# Fitting an antibody Fv to a DUF1805 protein surface

This site on a DUF1805 domain-containing protein from Planctomycetia poses a mixed chemical problem. Exposed leucines and a tryptophan lie near arginines, glutamates and bare loop backbone, so a binder has to cover greasy surface while finding partners for the polar groups it takes away from water.

Target sequence: MFREGIWILMDLNDFKKTCHQLERPLLVISGSKGCLTCGYLSMDSFERNGDAAAIVRGVNTYEEMLLALVQEVSSRAEALGVQVGMTGEAALKLLR

Starting Fv: VH: EVTLKESGPALVKPTQTLTLTCTFSGFSLSLPEIVGGWIRQPPGKALEWLANIIHHDIKTYNPSLKNRLTISKDTSKNQVVLTMTNMDPVDTATYYCARVYNQSFDVWGQGTMVTVSS VL: DIQMTQSPSSLSASVGDRVTITCLASEDDDGVLAWYQQKPGKAPKLLIYAADNLQSGVPSRFSGSGSGTDYTLTISSLQPEDFATYYCQQDYGFKATFGGGTKVEIK

Computed backbone of the complex, before any changes:
């Protein structure tokens, strides 16, 4: 979204946002089709359960999750067009 | 091909404010948005990160220097600007700008040497 | 604040040697790690991003490994152009921390 000459991160009102503060925050942003998560969660678990999931790392806030690049993608998320190397924002639009 | 070039003064007196400009060439900064940062290296010493400016004008700073640093961008000129206040001789270093990609610095300028002395 | 400790600070090696450089994070903060090569008078060059991904145009003799706190850069067969200083760099929350560097010299 572009406003006043500045790009604005997507609105997350349609997504469920979860933060459990541990030594670092455990962050999940869930759409209707799947989720974007931080590095606390395992891709192996998502694959076994047939979830559409993408993992970003080195993130401390929901905004940072949108800006980081996806490092892991489940098979179900890949079928929705999610790819390693896209931004978390781009992945989340596909998981809406 | 993306290239970056630093510009600014080679000599700064103690207590003065340093302003450095990084000019991006080889792509449009309006699409994609500028994502860049600044790193310095004192002669013979290790690299030290200073600041990043990333998508949506989000700014991050080295916590030990945060009170002295301001980073900004000018998309009309394809530039990222760093301001560092209250310069001291210990701030003498080569200053690099770099593009932020994959939470890494994938393209670097050639660097500009800044000497702080009376 | 995270600290990145590189070891060794310097090493001497011959062409053809296998060289390993380690980088230790003071804590496991789920950071994203990169490796850089720097030659005298030149800007650093990205070699490895996200711990083990080879940057485009970097020779396959370079590899990265590790996770958590312990990371390794390996040069499988050292070449004359590889004599340089190597830095690790961790990113967490889009804030970067560099290691102290490892100078690789010709024996």
């Amino acid at each position: 979204m572009f406003r006043e000459g500045i790009w604005i991160l997507m609105d997350l009102n349609d997504f469920k946002k979860t933060c459990h503060q541990l030594e670092r925050p455990l962050l999940v942003i869930s759409g209707s089709k799947g989720c974007l998560t931080c590095g606390y969660l395992s891709m192996d678990s998502f694959e076994r359960n047939g979830d559409a999931a993408a993992i970003v790392r080195g993130v401390n806030t929901y905004e940072e999750m949108l800006l980081a690049l996806v490092q892991e993608v489940s098979s179900r998320a890949e079928a929705l067009g999610v790819q390693v190397g896209m931004t978390g924002e781009a992945a989340l639009k596909l998981l809406r | 091909e993306v290239t970056l070039k630093e510009s600014g003064p080679a000599l700064v007196k103690p207590t003065q404010t340093l302003t450095l400009t990084c000019t991006f060439s080889g792509f449009s900064l309006s699409l994609p948005e500028i994502v860049g940062g600044w790193i310095r290296q004192p002669p013979g010493k290790a690299l030290e990160w200073l600041a990043n400016i990333i998508h949506h004008d989000i700014k991050t700073y080295n916590p030990s220097l945060k009170n002295r640093l301001t980073i900004s961008k000018d998309t009309s000129k394809n530039q990222v600007v760093l301001t560092m206040t209250n310069m001291d001789p210990v701030d003498t270093a080569t200053y690099y700008c770099a593009r932020v990609y994959n939470q890494s610095f994938d393209v670097w300028g050639q660097g500009t040497m800044v000497t702080v002395s009376s | 604040d995270i600290q990145m400790t590189q070891s060794p600070s310097s090493l001497s090696a011959s062409v053809g040697d296998r060289v390993t450089i380690t980088c230790l994070a003071s804590e496991d903060d789920d950071g994203v790690l990169a490796w850089y090569q720097q030659k005298p008078g030149k800007a650093p060059k990205l070699l490895i991003y996200a711990a083990d991904n080879l940057q485009s145009g970097v020779p396959s003799r370079f590899s990265g490994s590790g996770s958590g706190t312990d990371y390794t850069l390996t040069i499988s067969s050292l070449q004359p152009e590889d004599f340089a200083t190597y830095y690790c760099q961790q990113d967490y929350g889009f804030k970067a921390t560099f290691g102290g560097g490892t100078k690789v010299e010709i024996k």

All structures and outcomes here come from a structural model, so they are plausible predictions that no measurement has confirmed. HC and LC mark the antibody's heavy and light chains, and residues without a chain label belong to the target. Numbering is sequential along each chain. Each step is compared with the parent, the best design so far, and its mutations are dropped unless stated otherwise.

## Around Leu67 and the Arg57–Asn60 loop

Step 1 combines HC Ile58Tyr and HC Gln103Arg. The isoleucine grazes Glu63 and Leu67, while the glutamine hydrogen-bonds to the backbone of Arg57 and Gly58. Computed binding goes up sharply, and this becomes the parent. The tyrosine rests against Glu63 and Leu67 and hydrogen-bonds to Glu64, while the arginine keeps the backbone bonds. Elsewhere, some hydrogen bonds shift and LC Glu27 gains a salt bridge to Arg24. Fuller coverage of the helix may help, but neither mutation is isolated.

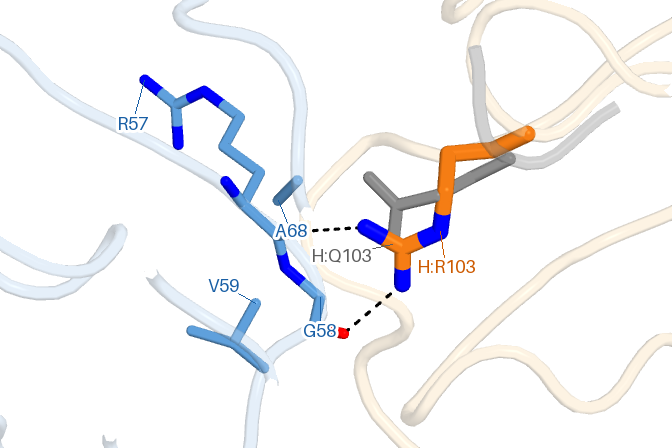
HC Gln103Arg near Arg57 and Gly58, with the old side chain gray, the new one orange and target residues blue. The close-ups each come from a single predicted structure, whose polar contacts are dashed; the text goes by what most predictions agree on, which may be fewer bonds.

Step 2 pairs LC Asp28Ser with LC Phe94Tyr. The aspartate's backbone bonds to Arg24, and the phenylalanine lies against Glu64, Leu67 and Ala68. The variant scores far below the parent. Serine loses the Arg24 bond, and tyrosine bonds to the backbone of Leu67 and Ala68, which may not repay the cost of burying its hydroxyl.

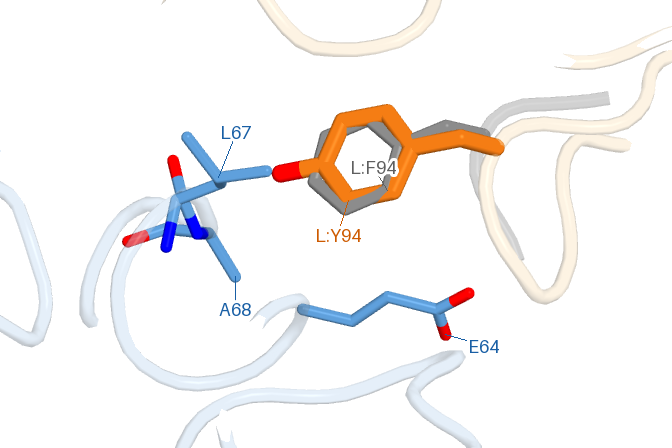
LC Phe94Tyr beside Glu64, Leu67 and Ala68.

Step 3 tries HC His55Leu, where histidine brushes Leu67, with LC Phe94Leu, replacing the same helix-facing ring. The predicted effect is strongly negative. No reliable bound arrangement emerges, so losing the ring is only a suspected cause.

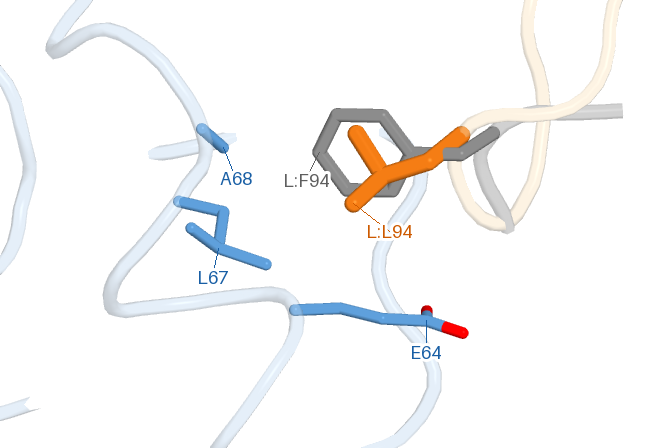
LC Phe94Leu with Glu64, Leu67 and Ala68.

In step 4, HC Tyr58Ser replaces the ring on Glu63 and Leu67, and LC Tyr92Ala replaces one against Arg24, Gly58, Val59 and Asn60. Computed binding drops steeply. Neither small residue holds a contact, and the salt bridge to Arg24 disappears. Both side chains are probably too short to reach the target.

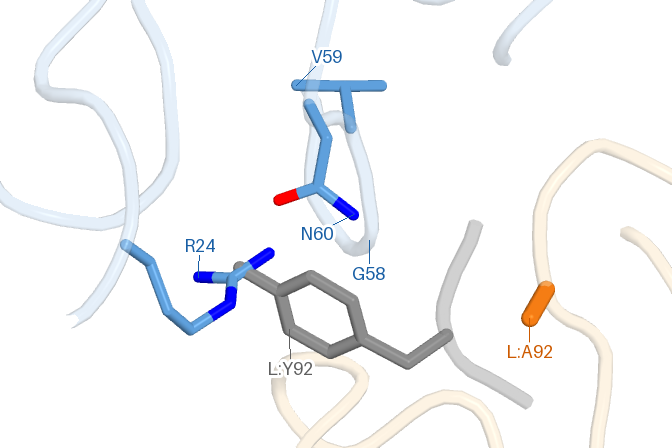
LC Tyr92Ala near Arg24, Gly58, Val59 and Asn60.

## The Trp7–Leu9 patch and the light-chain contacts

Step 5 makes HC His56Met, at a residue touching Trp7, Leu9 and Leu67, and LC Tyr92His, at the ring spanning Arg24 and Asn60. It scores below the parent. Methionine only skims Leu67, while the new histidine hydrogen-bonds to Arg24 and Asn60 but leaves Val59. Lost packing may outweigh the added bonds.

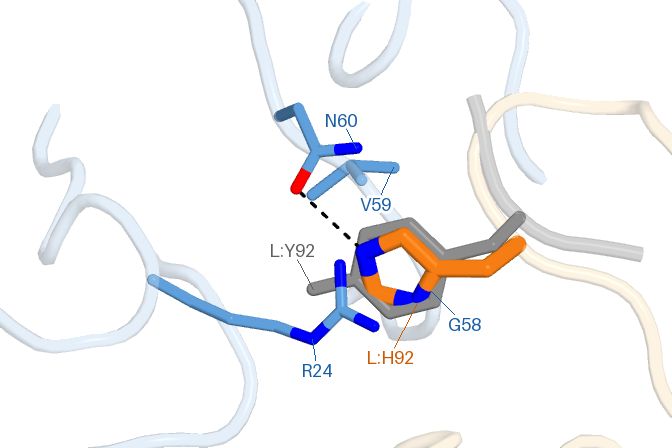
LC Tyr92His beside Arg24, Val59 and Asn60.

Step 6 replaces the same histidine through HC His56Leu and adds LC Asp28Gln at the backbone contact with Arg24. The pair is predicted to weaken binding. Leucine covers Trp7, Ile8 and Leu9, but glutamine lets go of Arg24, and HC Asn102 loses its bond to Gln71. The cost may therefore lie away from the leucine.

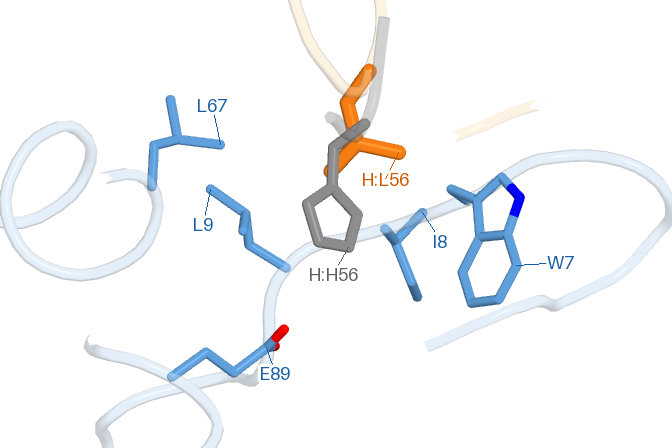
HC His56Leu with Trp7, Ile8, Leu9 and Leu67.

Step 7 is LC Phe94Val alone, at the contact with Glu64, Leu67 and Ala68. It is predicted to be very damaging, and the model cannot place the Fv with confidence. This time the loss belongs to one position, where a short, branched side chain probably cannot fill the ring's space.

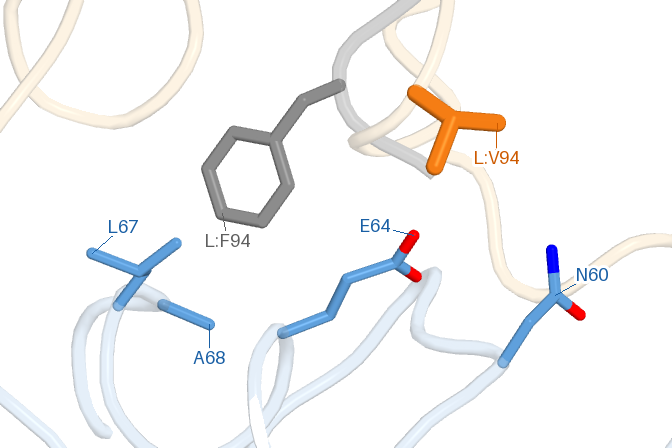
LC Phe94Val overlaid on the parent's pose, near Glu64, Leu67 and Ala68.

## Heavy-chain loops along the helix and backbone

Step 8 joins HC Glu33Asp, at a residue with no lasting contact, to HC Tyr58Asn, at the ring meeting Glu63, Glu64 and Leu67. Computed binding goes down. Aspartate stays unengaged and asparagine retains only Leu67, suggesting that the tyrosine's reach matters.

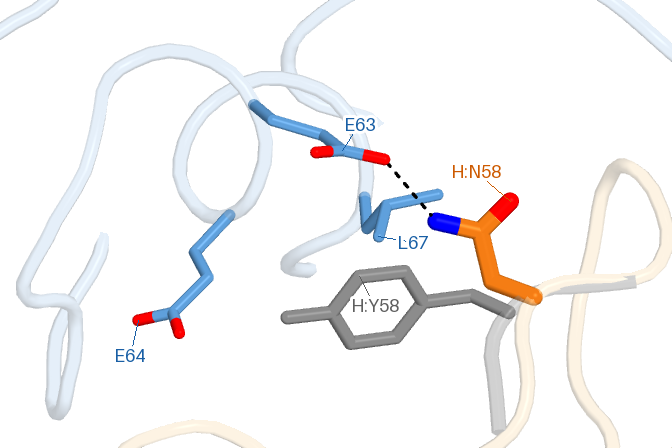
HC Tyr58Asn beside Glu63, Glu64 and Leu67.

Step 9 introduces HC Ile54Thr and HC Arg103Gly, where isoleucine leans on Leu67 and arginine bonds to the Arg57 and Gly58 backbone. The result scores far below the parent. Threonine hardly reaches Leu67 and glycine holds nothing. Other heavy-chain residues gain packing, apparently too little to compensate.

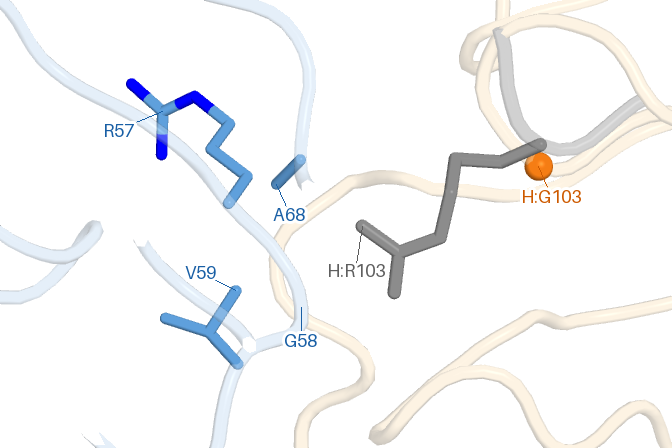
HC Arg103Gly near Arg57, Gly58 and Val59.

Step 10 replaces that backbone-binding arginine through HC Arg103Asn, alongside LC Lys95Arg, where lysine has no stable target partner. The predicted effect is negative. Neither new residue engages the target. Asparagine is probably too short for bonds that both glutamine and arginine can make.

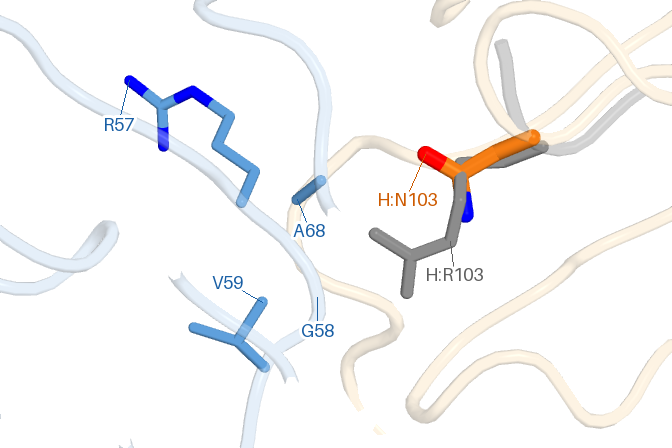
HC Arg103Asn with Arg57, Gly58 and Val59.

Step 11 makes only HC Ile54Tyr, at the isoleucine resting on Leu67. It is predicted to strengthen binding and is carried forward. The tyrosine itself only grazes Leu67, while HC His55 gains contact with Trp7 and LC Tyr92 bonds to Asn60. Its own contacts do not explain the gain, which may be indirect.

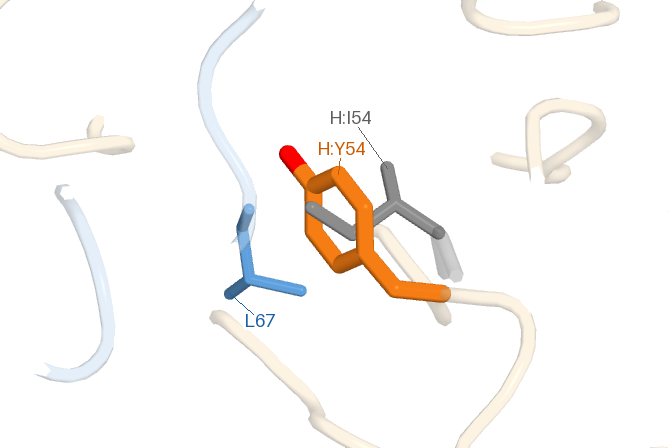
HC Ile54Tyr beside Leu67.

Step 12 combines HC Asn102His and LC Phe94Trp. The asparagine touches Leu69 and bonds to Gln71, and the phenylalanine still covers Glu64, Leu67 and Ala68. Computed binding falls a long way, with no dependable pose to inspect. Tryptophan may be too bulky, though the histidine could also be responsible.

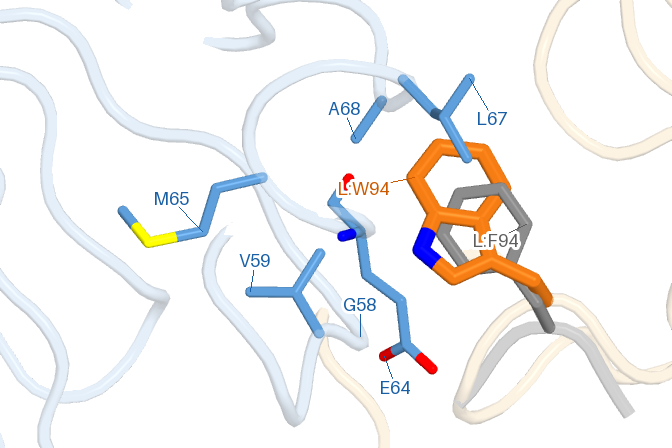
LC Phe94Trp overlaid on the parent's pose, near Val59, Glu64, Leu67 and Ala68.

## CDR-H2 and the light-chain face near Arg24 and Arg57

Step 13 brings HC His56Val and LC Asp29Val. In this parent the histidine touches Trp7, Ile8, Leu9 and Leu67, while the aspartate has no persistent contact. The pair is predicted to be advantageous and forms the new parent. HC Val56 keeps Trp7, Ile8 and Leu9, and LC Val29 remains unengaged. Valine suits a greasy patch, but leucine touches the same residues in step 6, so contacts alone cannot assign the credit.

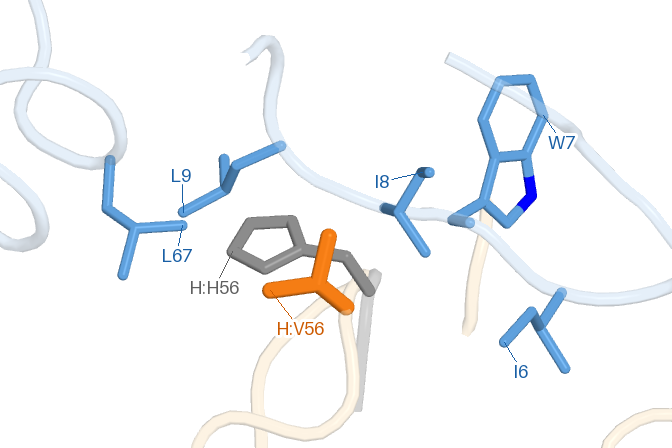
HC His56Val with Trp7, Ile8, Leu9 and Leu67.

Step 14 tests LC Asp28Lys, at the backbone bond to Arg24, with LC Asp30Gly, where aspartate forms a salt bridge with Arg57 and bonds to the Gly58 backbone. Binding is predicted to weaken greatly. Lysine preserves the Arg24 bond, but glycine loses both polar links. Removing negative charge and adding positive charge beside two target arginines is a likely cause.

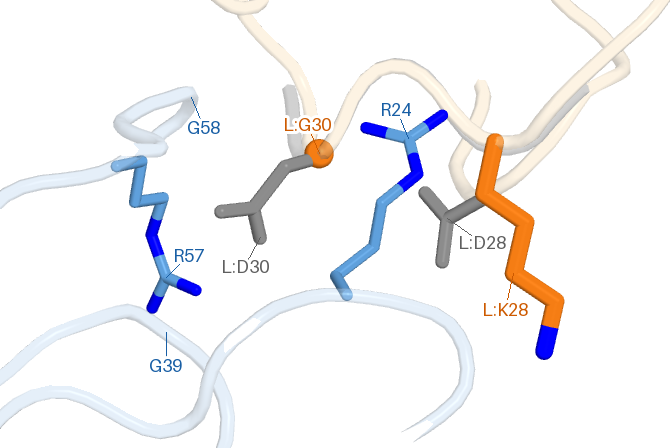
LC Asp30Gly and LC Asp28Lys near Arg24, Gly39, Arg57 and Gly58.

Step 15 pairs HC Val56Tyr, on the Trp7–Leu9 patch, with LC Gly93Arg, where glycine bonds to Gly58 backbone to backbone. It scores below the parent. The old contacts survive, tyrosine adds Leu67 and a bond to Glu89, and arginine adds a salt bridge to Glu64. The contacts do not explain the decline, although strain or the cost of shedding water might.

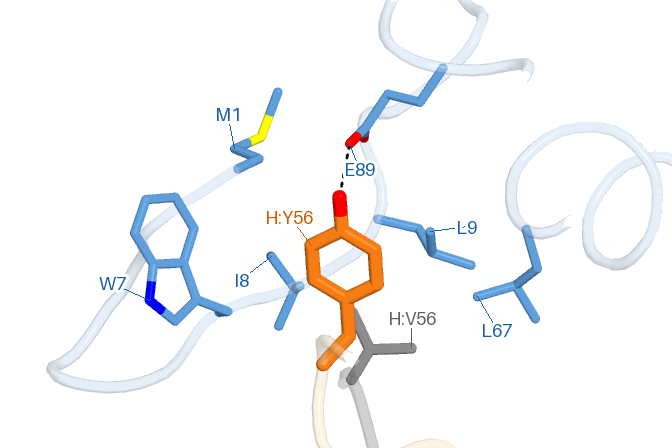
HC Val56Tyr beside Trp7, Leu9, Leu67 and Glu89.

Step 16 is the single mutation LC Asp91Leu, at a residue that just brushes Gly58. The predicted effect is large and negative. Leucine finds no target partner, and hydrogen bonds from LC Asp30, LC Tyr92 and HC Asn102 vanish, despite some heavy-chain gains elsewhere. The aspartate may help position the surrounding loops.

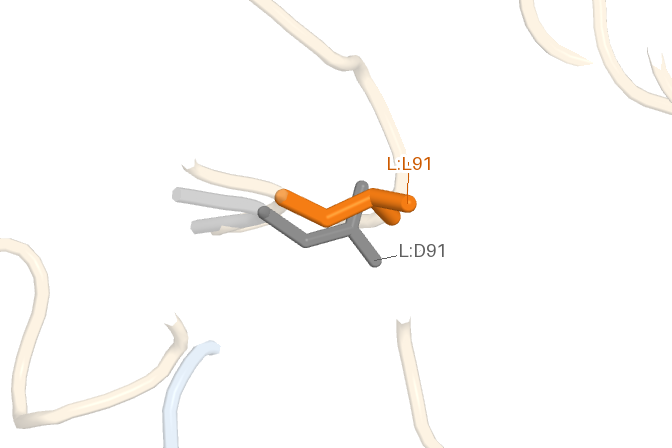
LC Asp91Leu, with no target residue near enough to draw.

Step 17 makes HC Tyr54Arg and LC Tyr92Arg. The first ring skims Leu67, while the second lies against Arg24, Gly58 and Asn60. Computed binding goes down. HC Arg54 settles against Leu67, and LC Arg92 keeps the Asn60 hydrogen bond but puts its charge near Arg24, which loses its bond to LC Asp28. Repulsion plausibly contributes.

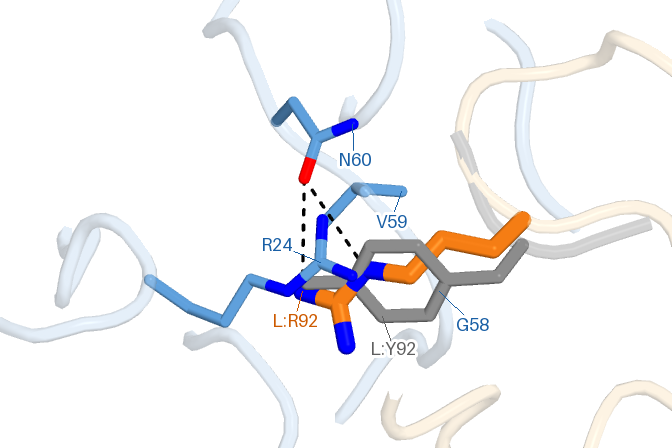
LC Tyr92Arg near Arg24, Gly58 and Asn60.

## What this surface asks of a binder

The best design overall comes from step 13 and scores far above the start, with a confidently modelled interface. It carries HC Ile54Tyr, HC His56Val, HC Ile58Tyr, HC Gln103Arg and LC Asp29Val.

Final Fv: VH: EVTLKESGPALVKPTQTLTLTCTFSGFSLSLPEIVGGWIRQPPGKALEWLANIYHVDYKTYNPSLKNRLTISKDTSKNQVVLTMTNMDPVDTATYYCARVYNRSFDVWGQGTMVTVSS VL: DIQMTQSPSSLSASVGDRVTITCLASEDVDGVLAWYQQKPGKAPKLLIYAADNLQSGVPSRFSGSGSGTDYTLTISSLQPEDFATYYCQQDYGFKATFGGGTKVEIK

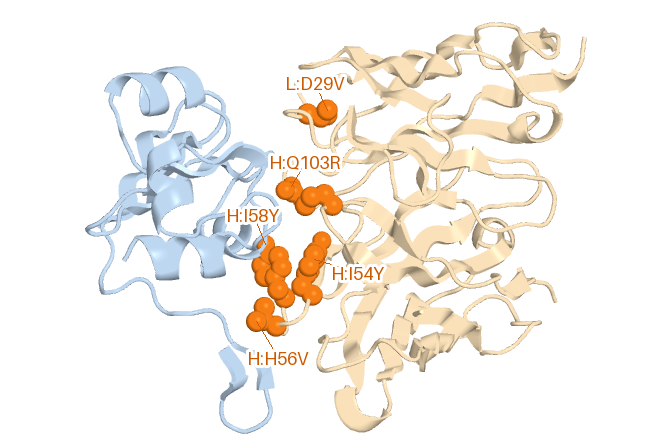
The whole final complex, with the target pale blue, the binder pale orange and side chains that differ from the start as orange spheres.

The predictions favor aromatic cover around Leu67, supplied by LC Phe94 and HC Tyr58. Every variant replacing LC Phe94 scores far lower, although only valine is tested alone. Tyrosine is preferred to isoleucine at HC 54 despite little direct contact. Compact, nonpolar HC Val56 fits the Trp7–Leu9 patch, while HC Tyr101 and HC Asn102 cover Leu69, the latter also bonding to Gln71.

Along the polar loop, they favor a long hydrogen-bond donor at HC 103, tyrosine at LC 92 and the backbone bond from LC Gly93. Acidic LC Glu27 and LC Asp30 complement Arg24 and Arg57, and LC Asp91 is worth keeping for its apparent supporting role.

The model argues against shortening the side chains that span the interface, placing positive charge near Arg24, or assuming that extra contacts bring a gain. Most of these preferences come from paired mutations, so the evidence is clearest at HC 54, LC 91 and LC 94.